Engineer: Let's start with the two sequences.
Target, UPF0098 protein aq_1250: MLGSLIVNFKLFSAGGAIMEVFSRSFKNGEEIPKVYTCDGKDISPHIGWEDVPEGTKSFVLIMDDPDAPIGTFTHWVVYDIPSQTRELLEDFPKVPEVSGIKQGINDFGRVGYGGPCPPRGHGYHRYFFKVFALSVESLGLPPGASRKDVELKMNGKILAQAHIIGLYKRD
Starting binder, a 74-residue minibinder: QDEKEKAELKEEIKILLKKQIKRARKKKGGKKEIKKFKKLMKEVESMDLNELKPLLAGLKKLDKKSKAEEKKRQ

The predicted pose of the binder on its target:
Amino acid sequence: MLGSLIVNFKLFSAGGAIMEVFSRSFKNGEEIPKVYTCDGKDISPHIGWEDVPEGTKSFVLIMDDPDAPIGTFTHWVVYDIPSQTRELLEDFPKVPEVSGIKQGINDFGRVGYGGPCPPRGHGYHRYFFKVFALSVESLGLPPGASRKDVELKMNGKILAQAHIIGLYKRD
Amino acid sequence: QDEKEKAELKEEIKILLKKQIKRARKKKGGKKEIKKFKKLMKEVESMDLNELKPLLAGLKKLDKKSKAEEKKRQ
Repeated sequence: MLGSLIVNFKLFSAGGAIMEVFSRSFKNGEEIPKVYTCDGKDISPHIGWEDVPEGTKSFVLIMDDPDAPIGTFTHWVVYDIPSQTRELLEDFPKVPEVSGIKQGINDFGRVGYGGPCPPRGHGYHRYFFKVFALSVESLGLPPGASRKDVELKMNGKILAQAHIIGLYKRD
Repeated sequence: QDEKEKAELKEEIKILLKKQIKRARKKKGGKKEIKKFKKLMKEVESMDLNELKPLLAGLKKLDKKSKAEEKKRQ
């Protein structure tokens, strides 16, 4: 009984909800499987989130690599995710829009997901899958928007954010 | 075909890296950037297309940002 209370203290003290991001494809801080990278099928991993703040009307997902040699490299931009949505399934279609969910241009110049592809010999890069809970239903942007434009529309509308980190290197 | 594409990407990358090295020499604390860019200059020779394409994309983005910063100073 008391040990259970100690283990669950975070749940009781976080009654105001701290949003969490998780994946069925990899664990936080662990290596991203090759299938989700340029060395495999280059499909998106599963990304899920929970403990969403009250008042959330949509989500944005941004995946980036701050360890890229020339500066932060954007791999995936997803916006106008409906407020009832709690996950993006594995192999999300690489199209500008799916059931109202819009995708922007990544730094490869493509719409949708582009997987880890760090230079050989650089060691592990950290890939951040960031989820933002927003107070608006839509950013009012067409599909295929840039990350810059998405971030400008998010300004002042973020209720919470969280992330999961995957690691990848190429030898 | 791939070897021709790699050669073209490598040449474009080298041009952009040289521009960034030149810019970094004018900056306070630019020595770390110069070392990084010179290391990349060597590594480019052995990179495949999957490495060259994202590197070039990042360098084009950085070059555009650098040009905008220079114009604001003027």
What does the binder hold on to?

Analyst: A patch built mostly from loops. Its greasy part is the target's I70, with P69 beside it and F73 and F108 nearby. Its charged part is the target's R120 and R170, plus D107 a little apart. C38, C117, P119 and H122 complete the site. All of this, structures and outcomes alike, is inferred from a structure prediction model; nothing is measured.

Engineer: And which binder residues meet it?

Analyst: In the modelled complex, helix 2 brings K36, F37, L40 and E43. The loop after it carries M47 and D48, and helix 3 brings N50, E51, P54, L55, L59, K61 and L62. F37, L55, L59 and L62 gather on the target's I70. D48 and E51 pair with its arginines, and K61 pairs with D107.

Engineer: The first variant has three replacements: E43T, D48W and L62Y. What is at stake?

Analyst: E43 hydrogen-bonds to the target's H122, D48 forms salt bridges with R120 and R170, and L62 packs against I70. The variant is far less likely to bind, by the model, so the parent stays as it is. The binder no longer has a trustworthy placement, which leaves no new contacts to read. One probable factor is that tryptophan has no negative charge to offer two arginines, though three changes share the result.

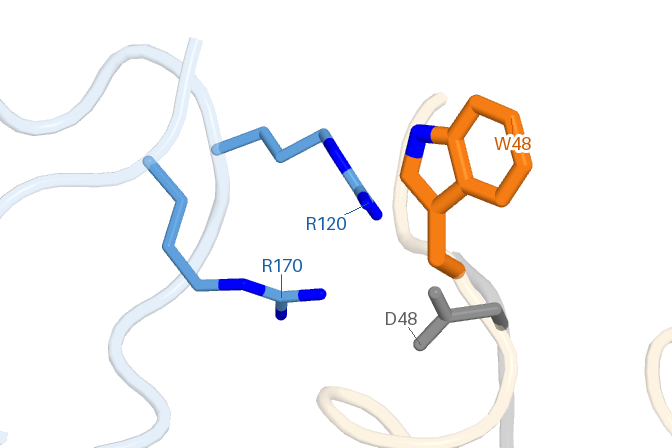
Close-up of D48W, with the old side chain gray, the new one orange and the target's R120 and R170 blue. Only one of the repeated predictions is pictured each time, with dashes for its possible hydrogen bonds; the description keeps to bonds found in a majority of the models.

Engineer: Next, E43V, L59E and K61A on the same parent. L59 sits on the target's I70, and K61 pairs with D107.

Analyst: And E43 again holds H122. This one ranks far worse, and the parent is kept. The model cannot settle where the binder sits. L59E probably hurts, since it puts a charge where a greasy side chain met isoleucine, but the other two replacements may matter as much.

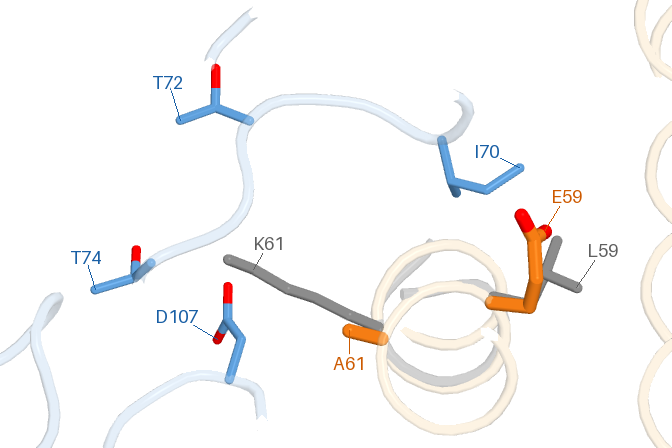
Close-up of L59E and K61A, laid onto the earlier design's pose, with the target's I70, T72, T74 and D107.

Engineer: Now D48N, N50Y and K61I. N50 is at the start of helix 3, isn't it?

Analyst: Yes, resting on the target's C38. D48 and K61 hold their salt bridges, to the two arginines and to D107. The variant is a much poorer predicted binder, and the parent doesn't change. Its pose is too uncertain to interpret. Asparagine and isoleucine are both uncharged, so the likely cost includes charge pairing at two places; the tyrosine's share is unknown.

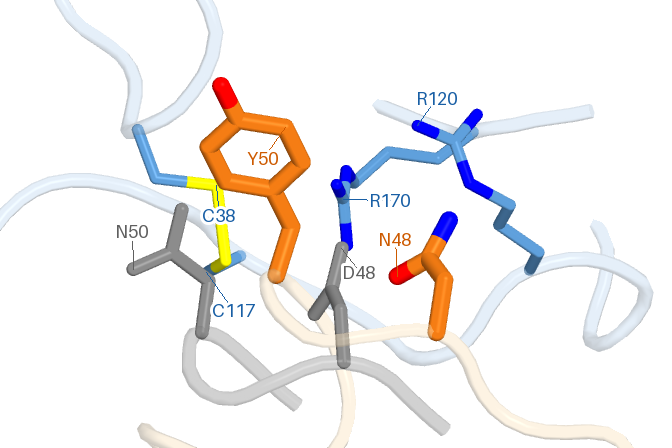
Close-up of D48N and N50Y, with the target's C38, C117, R120 and R170.

Engineer: Then N50Y comes back with a different partner, L59R.

Analyst: So the contact with the target's C38 and the one with I70 both change. The pair is predicted to be very harmful, and the parent carries on. Again there is no dependable placement. Arginine is a charged replacement for a leucine that packs on isoleucine, which plausibly counts against it. Whether N50Y does damage alone remains open.

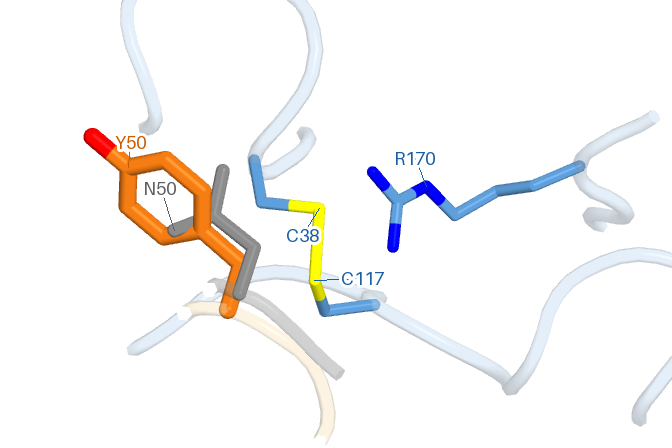
Close-up of N50Y, with the target's C38, C117 and R170.

Engineer: What about K36I, E43Y and L62W?

Analyst: K36, on helix 2, packs on the target's P69 and hydrogen-bonds to its backbone. E43 bonds to H122, and L62 covers part of I70. With all three replaced, the design ranks far worse, and the parent holds. No interface can be read with confidence. Isoleucine's side chain cannot make the hydrogen bond that K36 makes, which may be part of the loss.

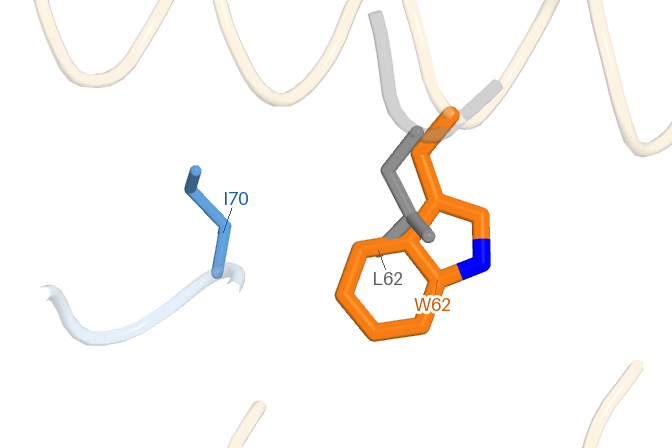
Close-up of L62W, with the target's I70.

Engineer: The next variant carries F37I, N50D and L59H.

Analyst: F37 and L59 both pack on the target's I70, from helices 2 and 3, while N50 touches C38. The model gives this variant a far lower chance of binding, so the parent remains. The docking itself becomes unreliable. Two of the replacements alter the cover over I70, one by removing an aromatic ring and one by adding polarity, and that probably contributes.

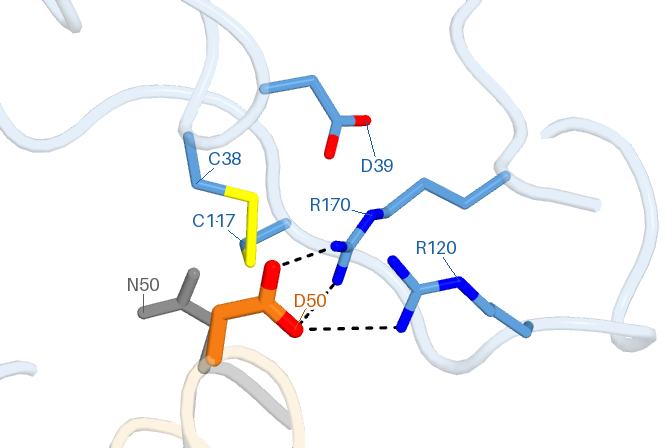
Close-up of N50D, with the target's C38, D39, C117, R120 and R170.

Engineer: F37L with G58L, then. Does G58 do much in the parent?

Analyst: It only grazes the target's I70 and F73, whereas F37 packs firmly on I70. The variant is a poorer predicted binder, though not drastically so, and the parent is retained. This time the contacts are readable. L58 now packs on both I70 and F73, but L37 has only a marginal touch on I70. The likely reading is that leucine, smaller than phenylalanine, gives up more at 37 than the new leucine returns at 58.

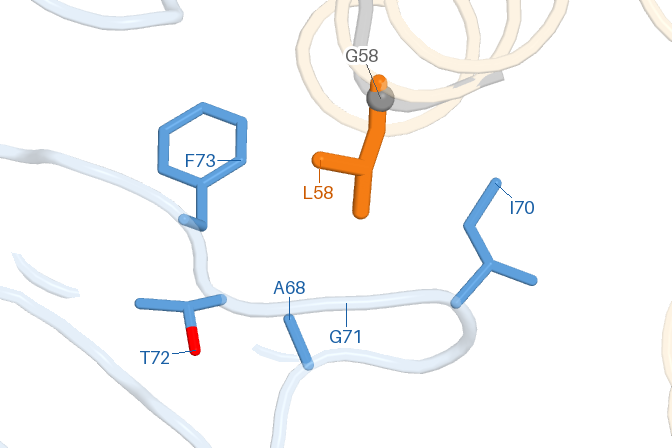
Close-up of G58L, with the target's A68, I70, G71, T72 and F73.

Engineer: L40I and L55F both swap one greasy residue for another. Is that gentle?

Analyst: L40 packs on the target's P69, and L55 on I70. The pair ranks far worse, and the parent stands. No secure pose comes out of the model. Both positions remain hydrophobic, so greasiness alone is evidently not enough; side-chain shape or size may be the issue, but the contacts can't show it.

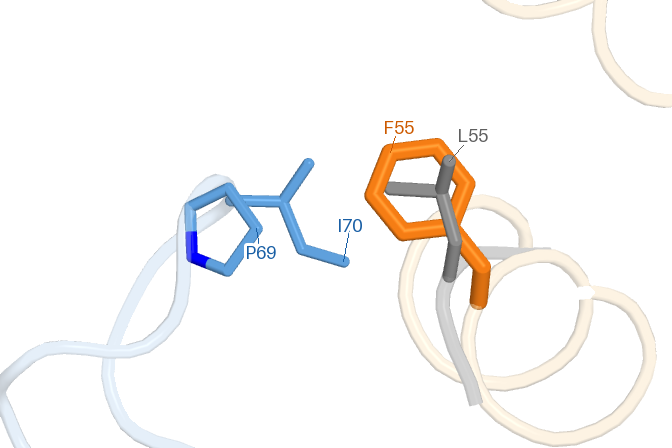
Close-up of L55F, with the target's P69 and I70.

Engineer: Now F37Y and N50K together: one keeps its ring and gains a hydroxyl, the other gains a positive charge.

Analyst: They replace the packing on the target's I70 and on C38. This variant is a better predicted binder and becomes the parent. K50 still packs on C38 and adds a hydrogen bond to its backbone. Y37 touches I70 more lightly, and L62 loses its packing there. The new bond at C38 is the likeliest gain, although the two replacements aren't separated.

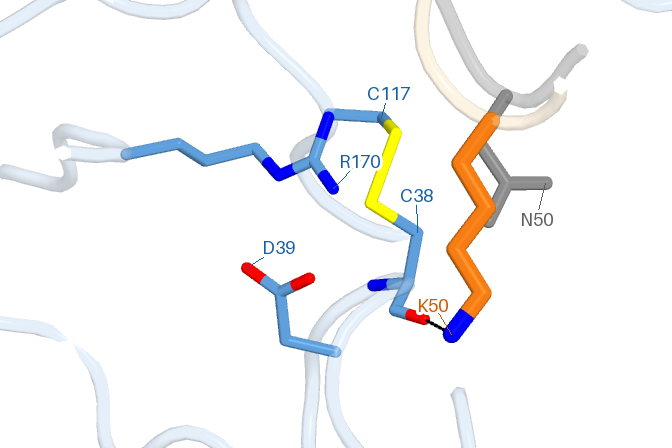
Close-up of N50K, with the target's C38, D39, C117 and R170.

Engineer: On that new parent, K31E is a single replacement in helix 2. Does K31 reach the target?

Analyst: No, it has no steady contact. Even so, the variant ranks worse, and the parent is unchanged. E31 makes no contact either, so the interface doesn't explain the drop. What can be said is that reversing this charge is predicted to be harmful.

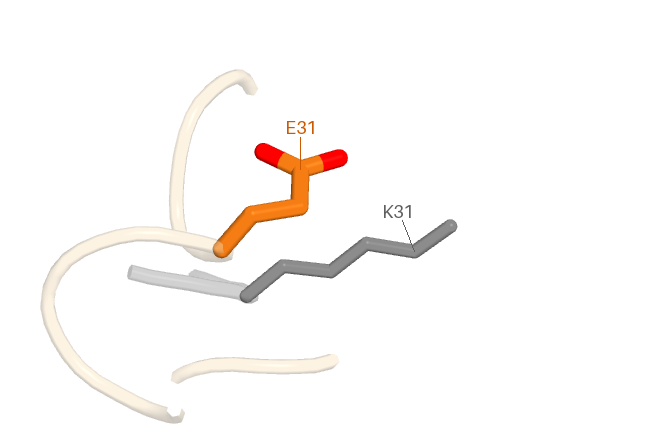
Close-up of K31E; no target residue is close enough to be drawn.

Engineer: D48Q is also alone. It tests the loop residue that pairs with the target's R120 and R170.

Analyst: The result is a poorer predicted binder, and the parent is kept. Q48 has no steady contact with the target, and the packing of K36 on P69 doesn't make up for it. Glutamine is polar but uncharged, so the loss of the salt bridges is the natural explanation, and here no second replacement confuses it.

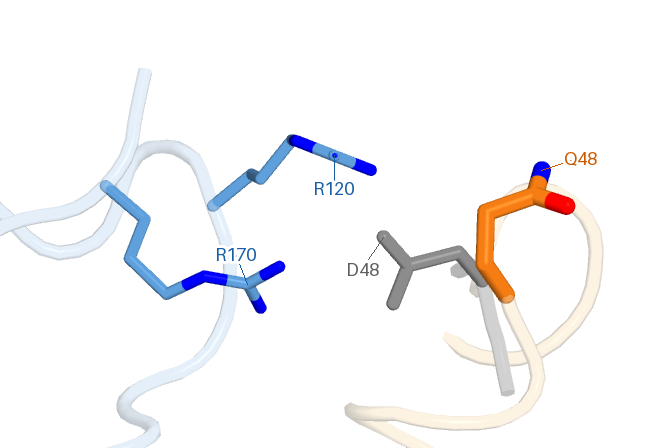
Close-up of D48Q, with the target's R120 and R170.

Engineer: L17F moves to helix 1, which hasn't featured so far.

Analyst: L17 makes no steady contact with the target. With phenylalanine there, the design is more likely to bind, by the model, and it becomes the parent. F17 packs on I70, bringing helix 1 into the interface. The larger aromatic side chain probably supplies greasy surface that the leucine didn't, and since it is the only replacement, the gain is its own.

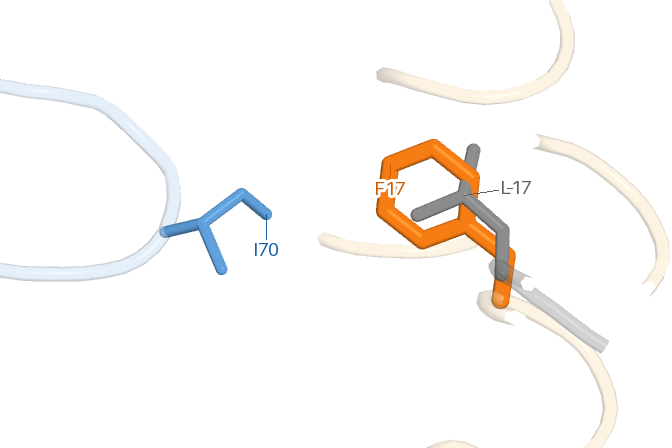
Close-up of L17F, with the target's I70.

Engineer: L49K, near the start of helix 3?

Analyst: L49 has no steady contact with the target. The replacement is predicted to be harmless: the variant ranks about level, and the parent is not replaced. K49 doesn't engage the target either, which fits a position that tolerates the change without contributing to binding.

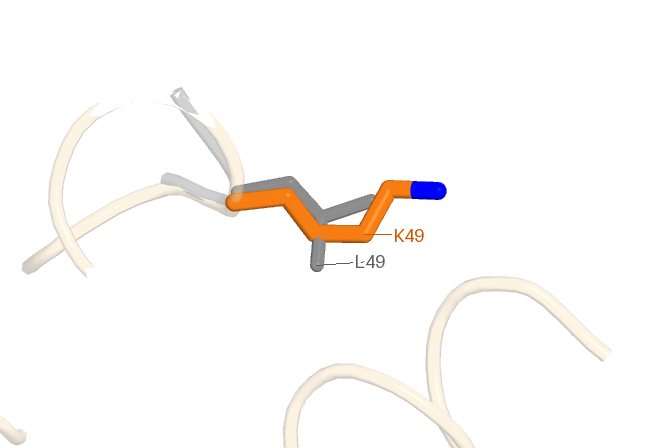
Close-up of L49K; no target residue is close enough to be drawn.

Engineer: Three at once again: Y37L, E51D and K61V.

Analyst: In this parent, Y37 packs on the target's I70. E51 packs on P119 and R120 and hydrogen-bonds to the backbone of R120. K61 pairs with D107 and hydrogen-bonds to the backbone of T72. The variant is far less likely to bind, by the model, and the parent survives. Its placement can't be trusted. Valine cannot replace a lysine's charge opposite D107, a probable part of the cost, but the blame can't be divided.

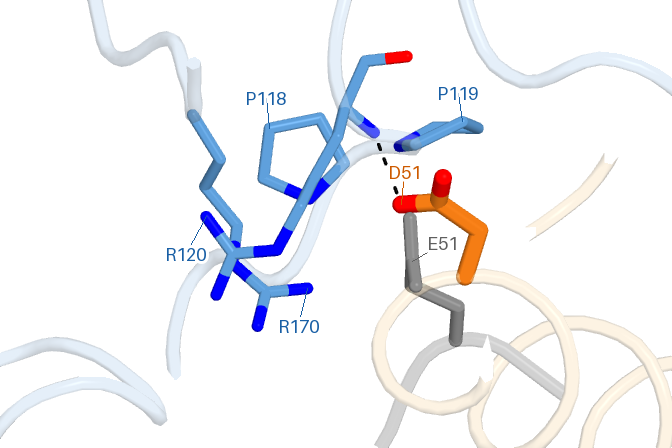
Close-up of E51D, with the target's P118, P119, R120 and R170.

Engineer: E51D returns with F17I and M47V.

Analyst: F17 packs on the target's I70, M47 scarcely meets P119, and E51 has the same contacts as before. This is a much poorer predicted binder, and the parent stays. The model offers no reliable pose. Aspartate keeps the charge of glutamate but is shorter, so reach may matter at 51; losing the ring at 17 is just as plausible a cause.

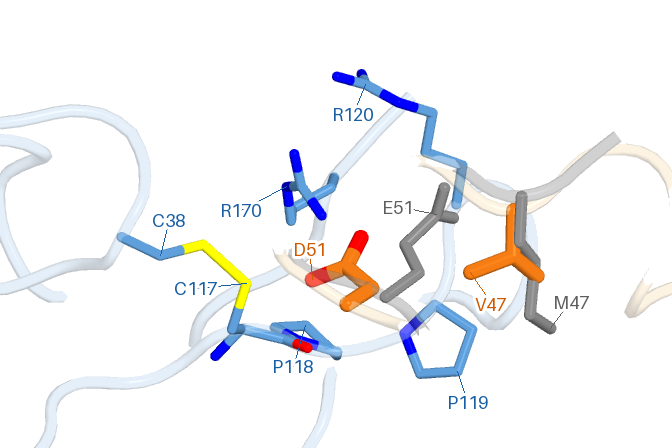
Close-up of M47V and E51D, laid onto the earlier design's pose, with the target's C38, C117, P118, P119, R120 and R170.

Engineer: E8S, G58S and K72A: does any of them start at the interface?

Analyst: Only G58, which brushes the target's I70 and F73. E8 and K72, in helices 1 and 3, have no steady contact. The variant ranks better and is the new parent. S58 now packs on I70, while S8 and A72 still touch nothing steadily. The added contact at 58 may help, but the three replacements come as a set, so none can claim the gain.

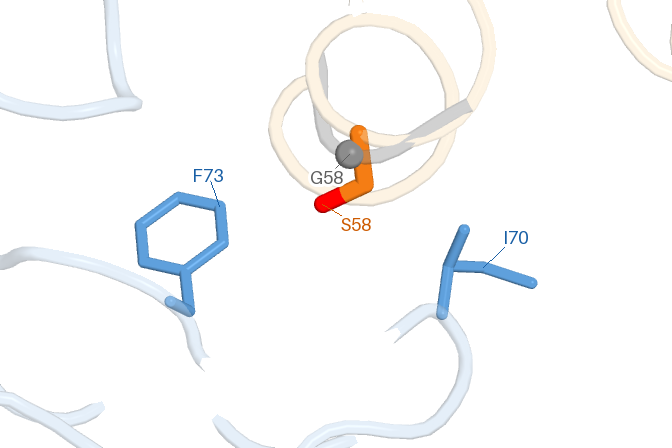
Close-up of G58S, with the target's I70 and F73.

Engineer: And I15T with K31E, on helices 1 and 2?

Analyst: Neither residue has a steady contact with the target. The pair ranks worse, so the parent is kept. T15 and E31 touch nothing either, but E51 loses its salt bridge with R120. How the replacements lead to that isn't visible in the contacts. K31E is also predicted to be harmful alone, so I15T can't be judged from this.

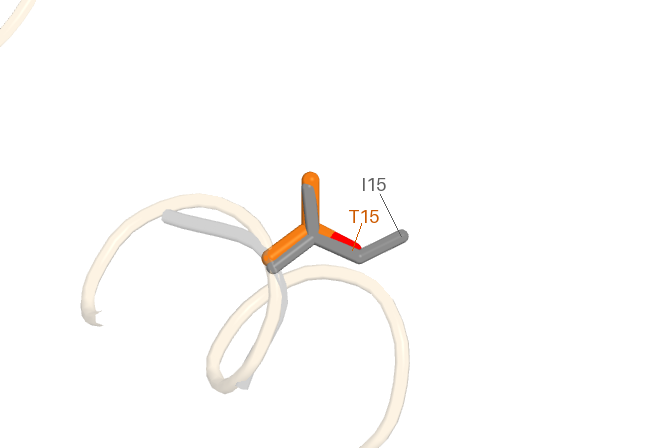
Close-up of I15T; no target residue is close enough to be drawn.

Engineer: Which design stands at the end?

Analyst: The parent from the E8S, G58S and K72A variant, which also carries L17F, F37Y and N50K. It ranks far better than the starting design, with a confidently predicted interface.
Best design: QDEKEKASLKEEIKILFKKQIKRARKKKGGKKEIKKYKKLMKEVESMDLKELKPLLASLKKLDKKSKAEEKARQ

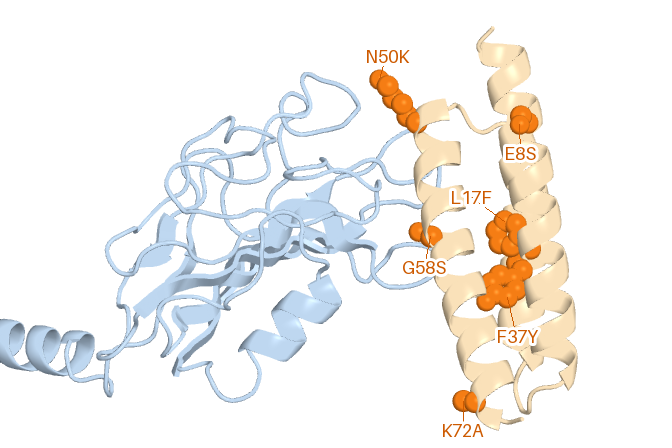
The whole complex, with the target pale blue, the binder pale orange and the side chains that differ from the start shown as orange spheres.

Engineer: So what does this target want from a binder?

Analyst: First, a greasy cover over its I70. The predictions favor leucine at 55, 59 and 62 and an aromatic at 17 and 37. L17F is the clear case, because it helps alone. At 37, tyrosine appears in a better variant, while leucine and isoleucine appear only in worse ones, always with other replacements. Charged or polar side chains at 59 are best avoided: glutamate, arginine and histidine all sit in variants that fare badly.

Engineer: And the charged part?

Analyst: Keep an acid at 48 for R120 and R170; D48Q alone shows the cost of losing it. Keep glutamate at 51, where aspartate appears only in failing combinations, and lysine at 61, opposite D107. E43, which bonds to H122, and K36, which bonds to the backbone of P69, also look worth keeping, with the same caution about combined replacements. L40 belongs on P69.

Engineer: What about 50 and 58?

Analyst: Lysine is the favored choice at 50, where it reaches the backbone of C38; tyrosine and aspartate occur only in poor variants. At 58, small serine comes with a gain and bulkier leucine with a loss, neither tested alone. Away from the contacts, 49 tolerates lysine, but K31 should stay positive, for reasons the interface doesn't reveal. All of this is what the predictions favor; whether any of these designs binds is still unknown.